Interviewer: The target is a bacterial DUF4325 domain-containing protein.

Target sequence: MDKLIIKIANDYTTIPGVREEIEGDFPGEEFLEKILLPKFKQALTEKKKLLIDLDGTAGYATSFLEAAFGGLAREYKESKIVLANLEFKSDDDPFLEDDIIEYIKEANEK

Starting binder: SESRLLREALRILREFLRVPTKENAERAGRAVARLIERYAESGEVVFRVFRELFREMSREDLKNFLRGARKELKTYRFVVAFNRALREWLRRNQ

Here is the predicted structure of the unmutated complex.
Amino acid sequence: MDKLIIKIANDYTTIPGVREEIEGDFPGEEFLEKILLPKFKQALTEKKKLLIDLDGTAGYATSFLEAAFGGLAREYKESKIVLANLEFKSDDDPFLEDDIIEYIKEANEK
Amino acid sequence: SESRLLREALRILREFLRVPTKENAERAGRAVARLIERYAESGEVVFRVFRELFREMSREDLKNFLRGARKELKTYRFVVAFNRALREWLRRNQ
């Protein structure tokens, strides 16, 4: 039952990866570097799953999701390690998990 | 240029409606999103466009269309409008 949790809307931004003319960018690369990768490393060390709560944002662009989750998979050079240790909550958009899983798988395919 | 982009998008949409393969749905999503990014005046227009398009889609067609559209939508108010239309579809298709 013990999981580490990232809620993107609370822990990073409510506008992930979308270009906002006034406020600038919240790119997936920054999210990966500052939040996702450190927390994923912690989860592996503690032998816990990392739950990604995707609810509460304005929505997601492919570029954000691919940069974050594909980037995580590229960091470990094996998509299976990432897939085995992530869980997703996405009631706002139930189609999103399948897309993210594909980005993770594709990140290390030749 | 403007009419060429619109004509191409309409051709892609008609092909998707005639033969709703995964590929055609994804292409339709990308094509509609490109039009929106170039020409849409407001989030409200975008919401109405997606609401009407989604009304005719099966769950599988919608899944593939969303995958395509998500690749091309970048403007905040259009992403918000897109997700608003999706949530309305989900409520109606429980």

Designer: Every structure and binding outcome here comes from computation, not from measurement.

Interviewer: What does the first trial, Tyr76→Leu/Val79→Met in binder helix 5, do?

Designer: It is predicted to be neutral, so the starting design remains the running best. Leucine keeps the tyrosine's contacts with target Ile15, Val18 and Glu20 but loses Ala58. Methionine still meets target Val18 and Gly59 and also reaches Tyr60, while binder Lys74 loses a backbone hydrogen bond to target Arg19. The gains and losses may cancel.

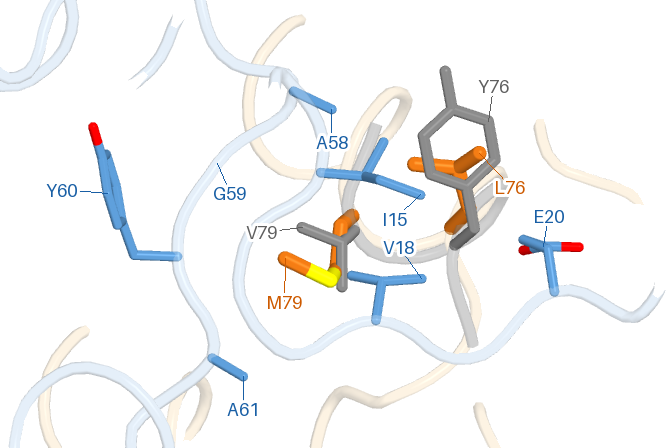
Tyr76→Leu/Val79→Met near target Ile15, Val18, Glu20 and Ala58 to Ala61, with old side chains gray, new ones orange and target residues blue. Throughout, dashed lines are the polar contacts of just the one model drawn; only those that persist from model to model count as bonds in the text.

Interviewer: What about Asn64→His/Arg67→Phe in helix 4?

Designer: Predicted binding is stronger, and both changes carry forward. Arg67 forms salt bridges with target Asp99, Glu102 and Glu106, whereas phenylalanine lies against Asp99, Glu102 and Tyr103. Binder Lys71 now pairs with target Glu106, among other shifts. This acidic target helix may suit a ring that covers its side-chain carbons and tyrosine. Position 64 has no lasting target contact either way, though this trial cannot divide the credit.

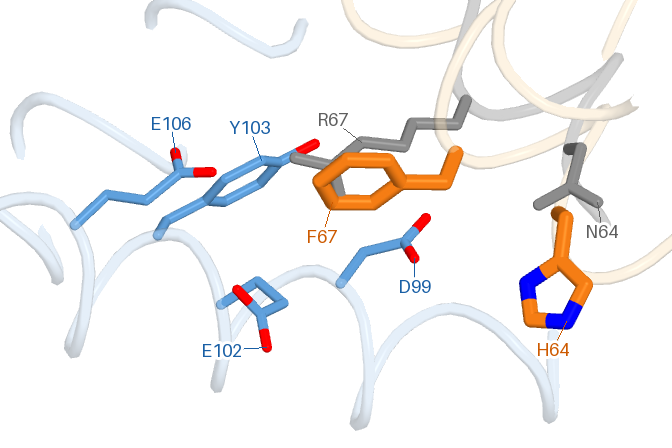
Asn64→His/Arg67→Phe, with target Asp99, Glu102, Tyr103 and Glu106.

Interviewer: How does Lys63→Met/Leu86→Glu fare?

Designer: It is predicted to be strongly deleterious and is dropped. The variant has no reliable placement on the target, so I can only reason from the old contacts. Lys63 touches target Phe95 and forms a salt bridge with Asp98, which methionine cannot do. Leu86 rests on target Asp93 and Phe95, where glutamate would put negative charge beside an acid and a nonpolar ring.

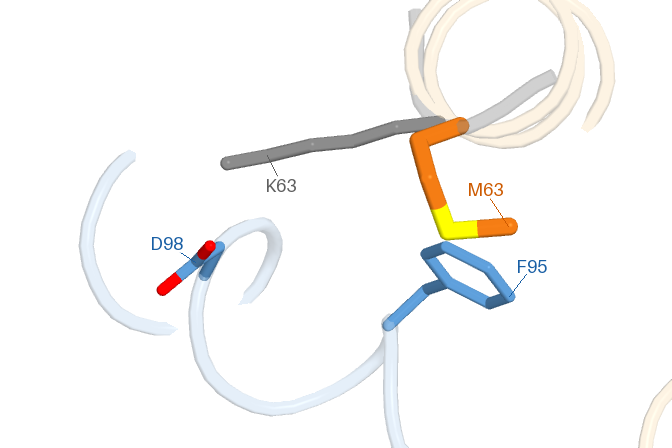
Lys63→Met laid onto the earlier design's pose, beside target Phe95 and Asp98.

Interviewer: And Phe67→Arg/Val79→Ala?

Designer: Predicted binding is far weaker, with no dependable bound structure, so the running best stands. Arginine removes the ring from target Asp99, Glu102 and Tyr103. Alanine shortens a valine that only grazes target Gly59, Tyr60 and Ala61. Lost nonpolar contact at either site could be responsible.

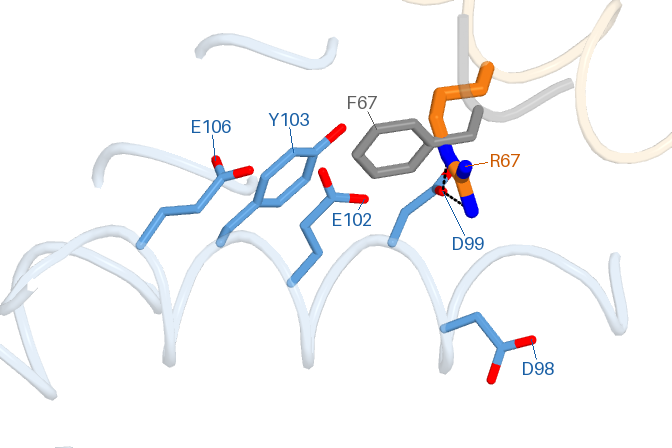
Phe67→Arg, with target Asp98, Asp99, Glu102, Tyr103 and Glu106.

Interviewer: What happens with Val79→Ala/Asn83→Asp?

Designer: This pair is predicted to be highly deleterious and is discarded. Its bound position is uncertain, but both original residues face the target loop around Gly59. Alanine would withdraw from that loop, while aspartate, though shaped like asparagine, brings a negative charge that nearby target Asp93 may repel.

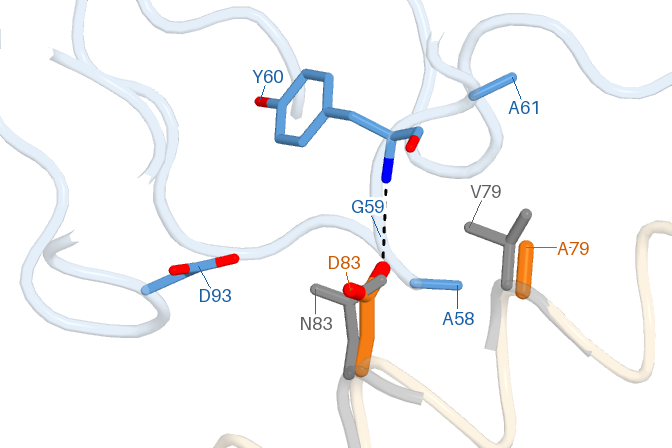
Val79→Ala/Asn83→Asp, with target Ala58 to Ala61 and Asp93.

Interviewer: What comes of Val79→Ile/Arg87→Leu?

Designer: Predicted binding drops sharply, and neither change stays. In the running best, Arg87 forms a salt bridge with target Asp92 and a hydrogen bond to the backbone of Thr57. A leucine side chain can make neither, and isoleucine might crowd the target's Gly59 loop. Without a trustworthy model of the complex, both explanations are tentative.

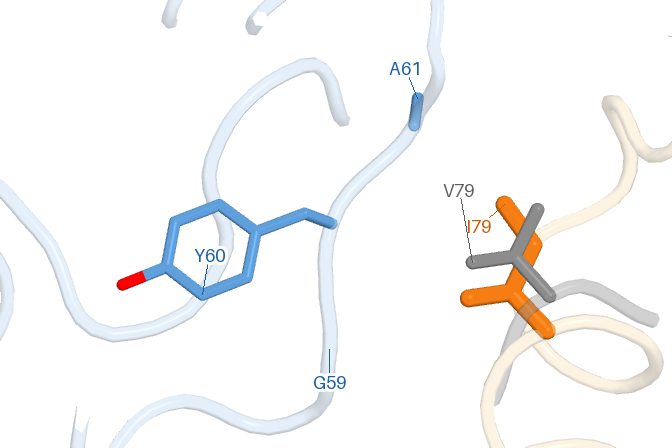
Val79→Ile beside target Gly59, Tyr60 and Ala61.

Interviewer: And Phe47→Tyr/Asn83→Gln?

Designer: It is predicted to be strongly beneficial and becomes the running best. Where Asn83 touches target Gly59, the longer glutamine reaches Asp93 and hydrogen-bonds to the backbone of Asp92. Binder Tyr76 and Val79 also settle against the target's Gly59 loop, although binder Arg87 loses its bond to target Thr57. A longer neutral amide may seat helix 5 better between the loops. Position 47, in helix 3, makes no persistent target contact, but it could contribute indirectly.

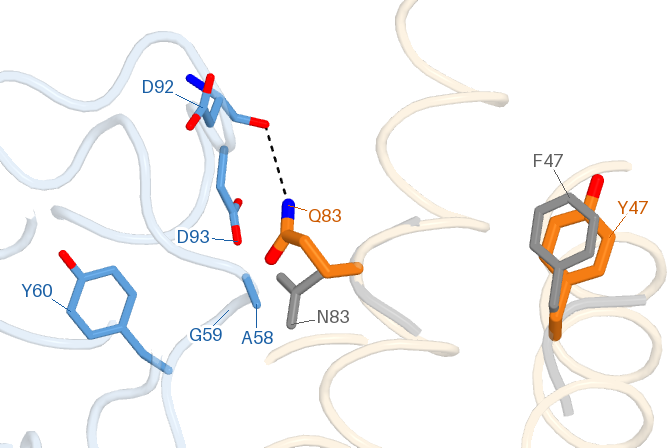
Phe47→Tyr/Asn83→Gln, with target Ala58, Gly59, Tyr60, Asp92 and Asp93.

Interviewer: What does Arg27→Glu/Phe67→Arg do?

Designer: Binding is predicted to be much weaker, so both are left behind. Arg67 gains a salt bridge with target Asp99 but gives up the ring's contacts with Glu102 and Tyr103. Binder Lys71 also loses target Glu66 and Tyr103, and binder Leu62 loses target Phe95. The ring may help position its neighbours. Position 27, in helix 2, stays off the interface, though its charge reversal could also matter.

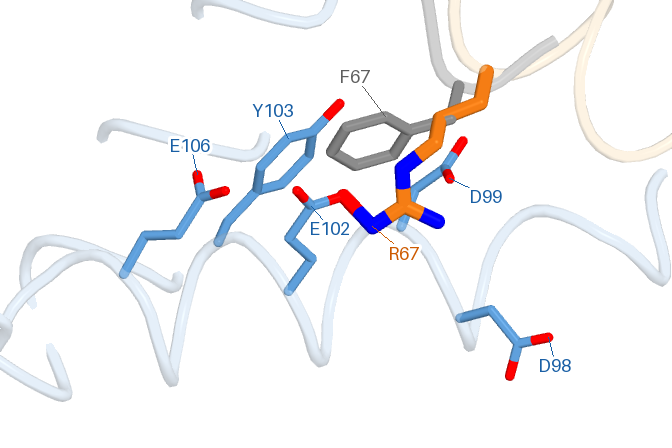
Phe67→Arg beside target Asp98, Asp99, Glu102, Tyr103 and Glu106.

Interviewer: How about Lys71→Glu/Gln83→Glu?

Designer: That is predicted to be severely deleterious, leaving the running best unchanged. Lys71 pairs with target Glu66 and Glu106 and leans on Tyr103, while Gln83 meets target Asp92 and Asp93. No convincing complex emerges, but each change would point an acid at other acids, so repulsion is a likely cause.

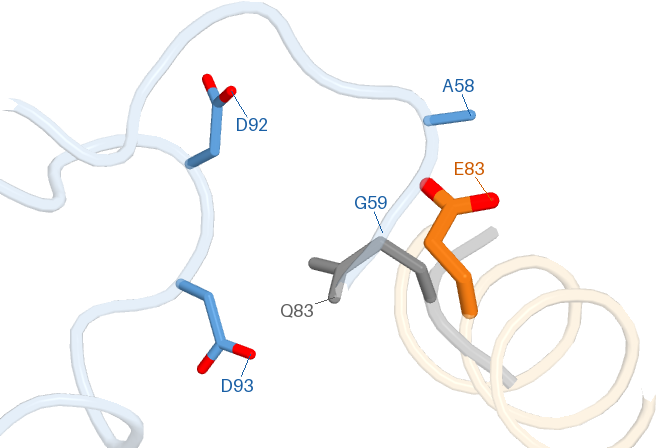
Gln83→Glu laid onto the earlier design's pose, near target Ala58, Gly59, Asp92 and Asp93.

Interviewer: And Lys63→Tyr/Arg70→Val?

Designer: Predicted binding is far weaker, and the variant, which cannot be placed reliably, is set aside. Arg70 forms salt bridges with target Asp93 and Asp99, hydrogen-bonds to the Thr62 backbone and lies along Leu96. Valine has neither that reach nor that charge. Tyrosine at 63 would also forfeit the salt bridge to target Asp98, so either change may be costly.

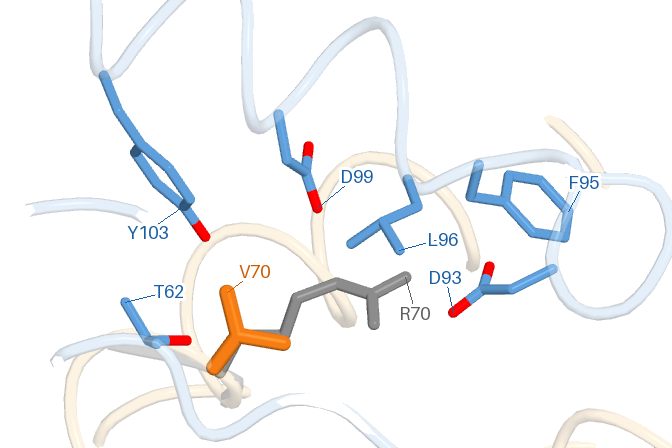
Arg70→Val laid onto the earlier design's pose, among target Thr62, Asp93, Leu96 and Asp99.

Interviewer: What is the outcome of Leu62→Phe/Val80→Ile?

Designer: A large loss in predicted binding, so neither is kept. Position 62 still touches target Phe95, position 80 still touches target Ala58, and binder Tyr76 even gains target Gly17. Both side chains are bulkier, but the contacts do not explain the loss.

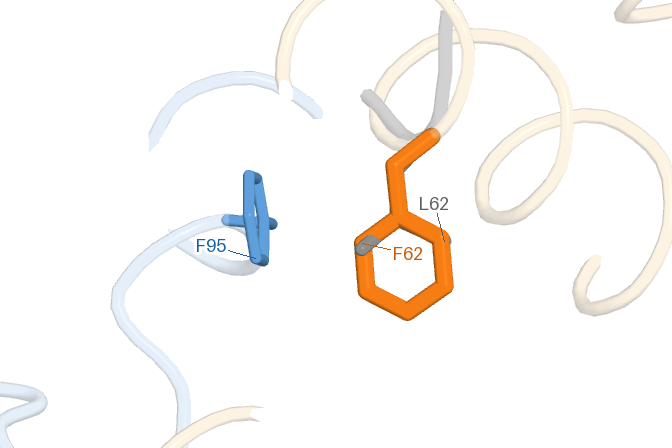
Leu62→Phe beside target Phe95.

Interviewer: How does Phe67→Arg/Arg92→Glu compare with the running best?

Designer: It is predicted to be strongly deleterious and goes no further. Arg67 forms salt bridges with target Asp99 and Glu106 but loses Tyr103, and binder Lys71 loses target Glu66, Tyr103 and Glu106. New contacts with target Val18 and Arg19 apparently do not compensate. Binder position 92 has no stable target contact before or after. Arg67 may displace Lys71, although the return to arginine is never tested alone.

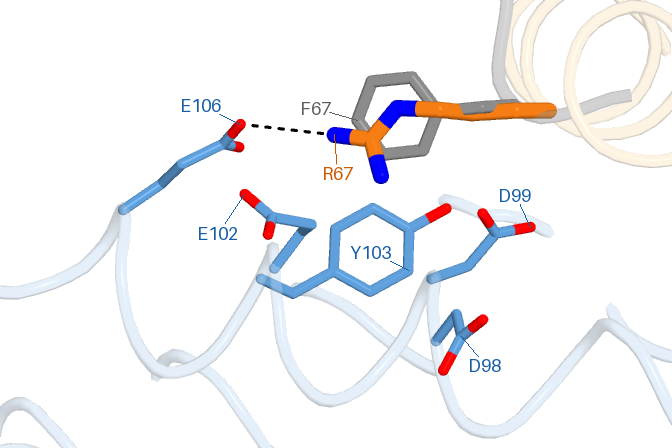
Phe67→Arg near target Asp98, Asp99, Glu102, Tyr103 and Glu106.

Interviewer: What about Val79→Lys/Leu86→Phe?

Designer: Predicted binding falls steeply, with no credible bound arrangement, and the running best holds. Val79 now sits against target Gly59, Tyr60 and Ala61, which offer lysine no countercharge. Leu86 fits against target Asp93 and Phe95, where a rigid ring may be too large.

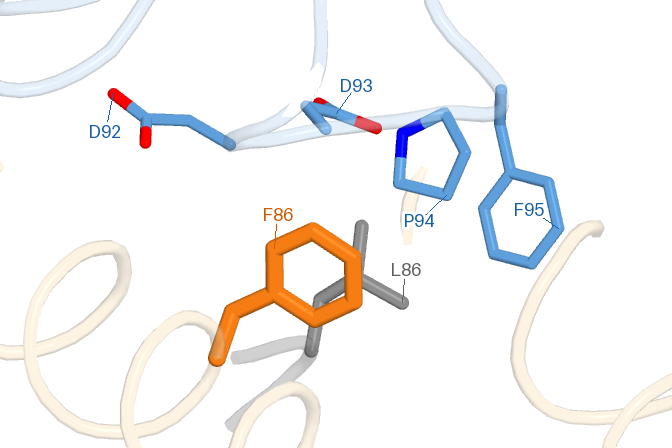
Leu86→Phe, with target Asp92, Asp93, Pro94 and Phe95.

Interviewer: And Arg59→Val/Val80→Met?

Designer: The pair is predicted to be highly deleterious and is not retained. Arg59 lies against target Phe95, which a short valine may not reach, and valine is also less suited to a helix. Methionine could be too long where Val80 meets target Ala58. The variant's placement is too uncertain to check either idea.

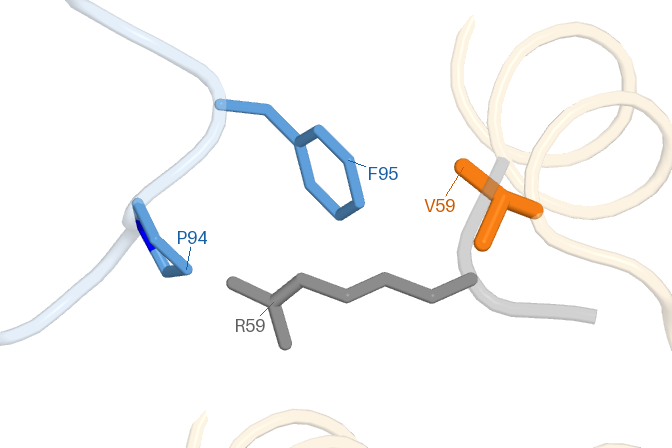
Arg59→Val beside target Pro94 and Phe95.

Interviewer: What happens with Leu62→Val/Lys71→Ile?

Designer: Binding is expected to be far weaker, so both are rejected. There is no well-defined complex to inspect, but the shorter valine could pull away from target Phe95. Isoleucine might preserve Lys71's contact with target Tyr103, yet it cannot replace the salt bridges to Glu66 and Glu106.

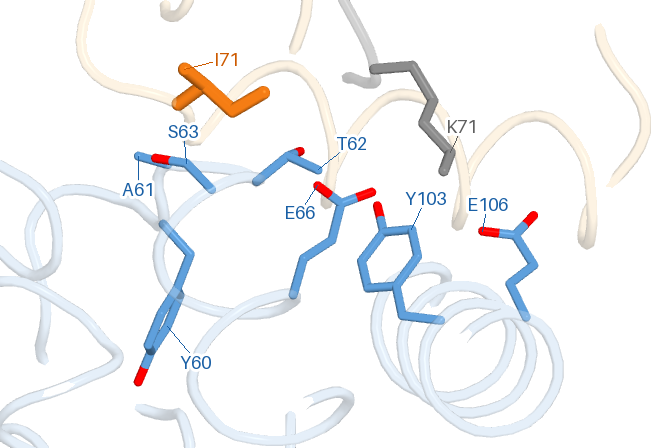
Lys71→Ile laid onto the earlier design's pose, near target Thr62, Glu66, Tyr103 and Glu106.

Interviewer: How does Leu35→Glu/Glu60→Asp fare?

Designer: It is predicted to be beneficial, and both changes join the running best. Neither position 35 in helix 2 nor position 60 in helix 4 consistently touches the target, before or after. Binder Gln83 actually loses its hydrogen bond to the target Asp92 backbone, so the contacts leave this gain unexplained.

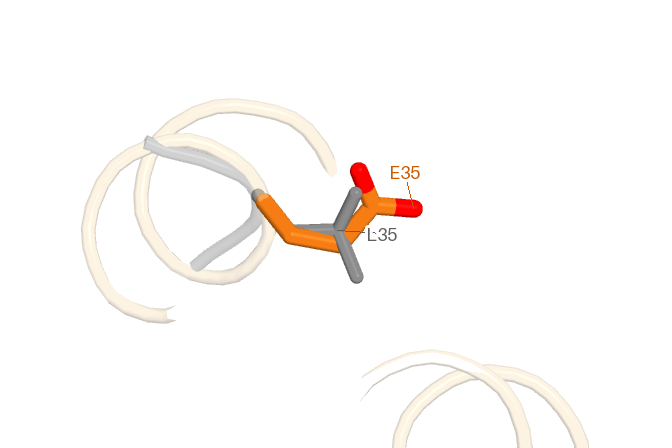
Leu35→Glu, with no target residue close enough to be drawn.

Interviewer: Which design is best overall?

Designer: The one carrying Leu35→Glu/Phe47→Tyr/Glu60→Asp/Asn64→His/Arg67→Phe/Asn83→Gln. Its predicted binding is far stronger than the starting design's, and its interface is modelled with confidence.

Final binder: SESRLLREALRILREFLRVPTKENAERAGRAVAREIERYAESGEVVYRVFRELFREMSRDDLKHFLFGARKELKTYRFVVAFQRALREWLRRNQ

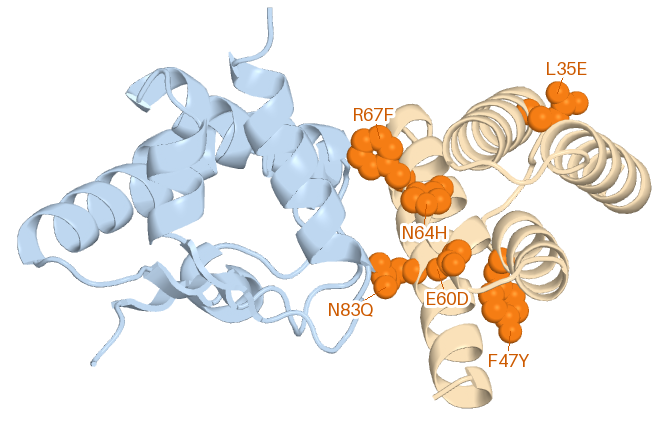
The whole final complex, with the target pale blue, the binder pale orange and side chains that differ from the start as orange spheres.

Interviewer: So what does this target want from a binder?

Designer: The predictions favor nonpolar cover for its aromatic residues and well-placed positive charge for its acids. Binder Arg59, Leu62, Lys63, Leu66, Leu86 and Trp89 surround target Phe95, and binder Leu90 covers target Pro94. Along binder helix 4, Lys63 pairs with target Asp98, Arg70 with target Asp93 and Asp99, and Lys71 with target Glu66 and Glu106. At binder position 67, however, the favored designs have phenylalanine against target Tyr103, despite the salt bridges arginine offers.

In binder helix 5, they keep Tyr76 against target Ile15, Gly17, Val18 and Gly59, compact valines at 79 and 80 against the target loop from Ala58 to Ala61, and a neutral glutamine at 83 between target Gly59 and Asp93.

Because the changes come in pairs, rules for single positions remain inferences. Still, the predictions argue against acids at binder positions 71, 83 and 86, against removing the positive charges at 63, 70, 71 and 87, and against resizing the side chains at 62, 80 and 86.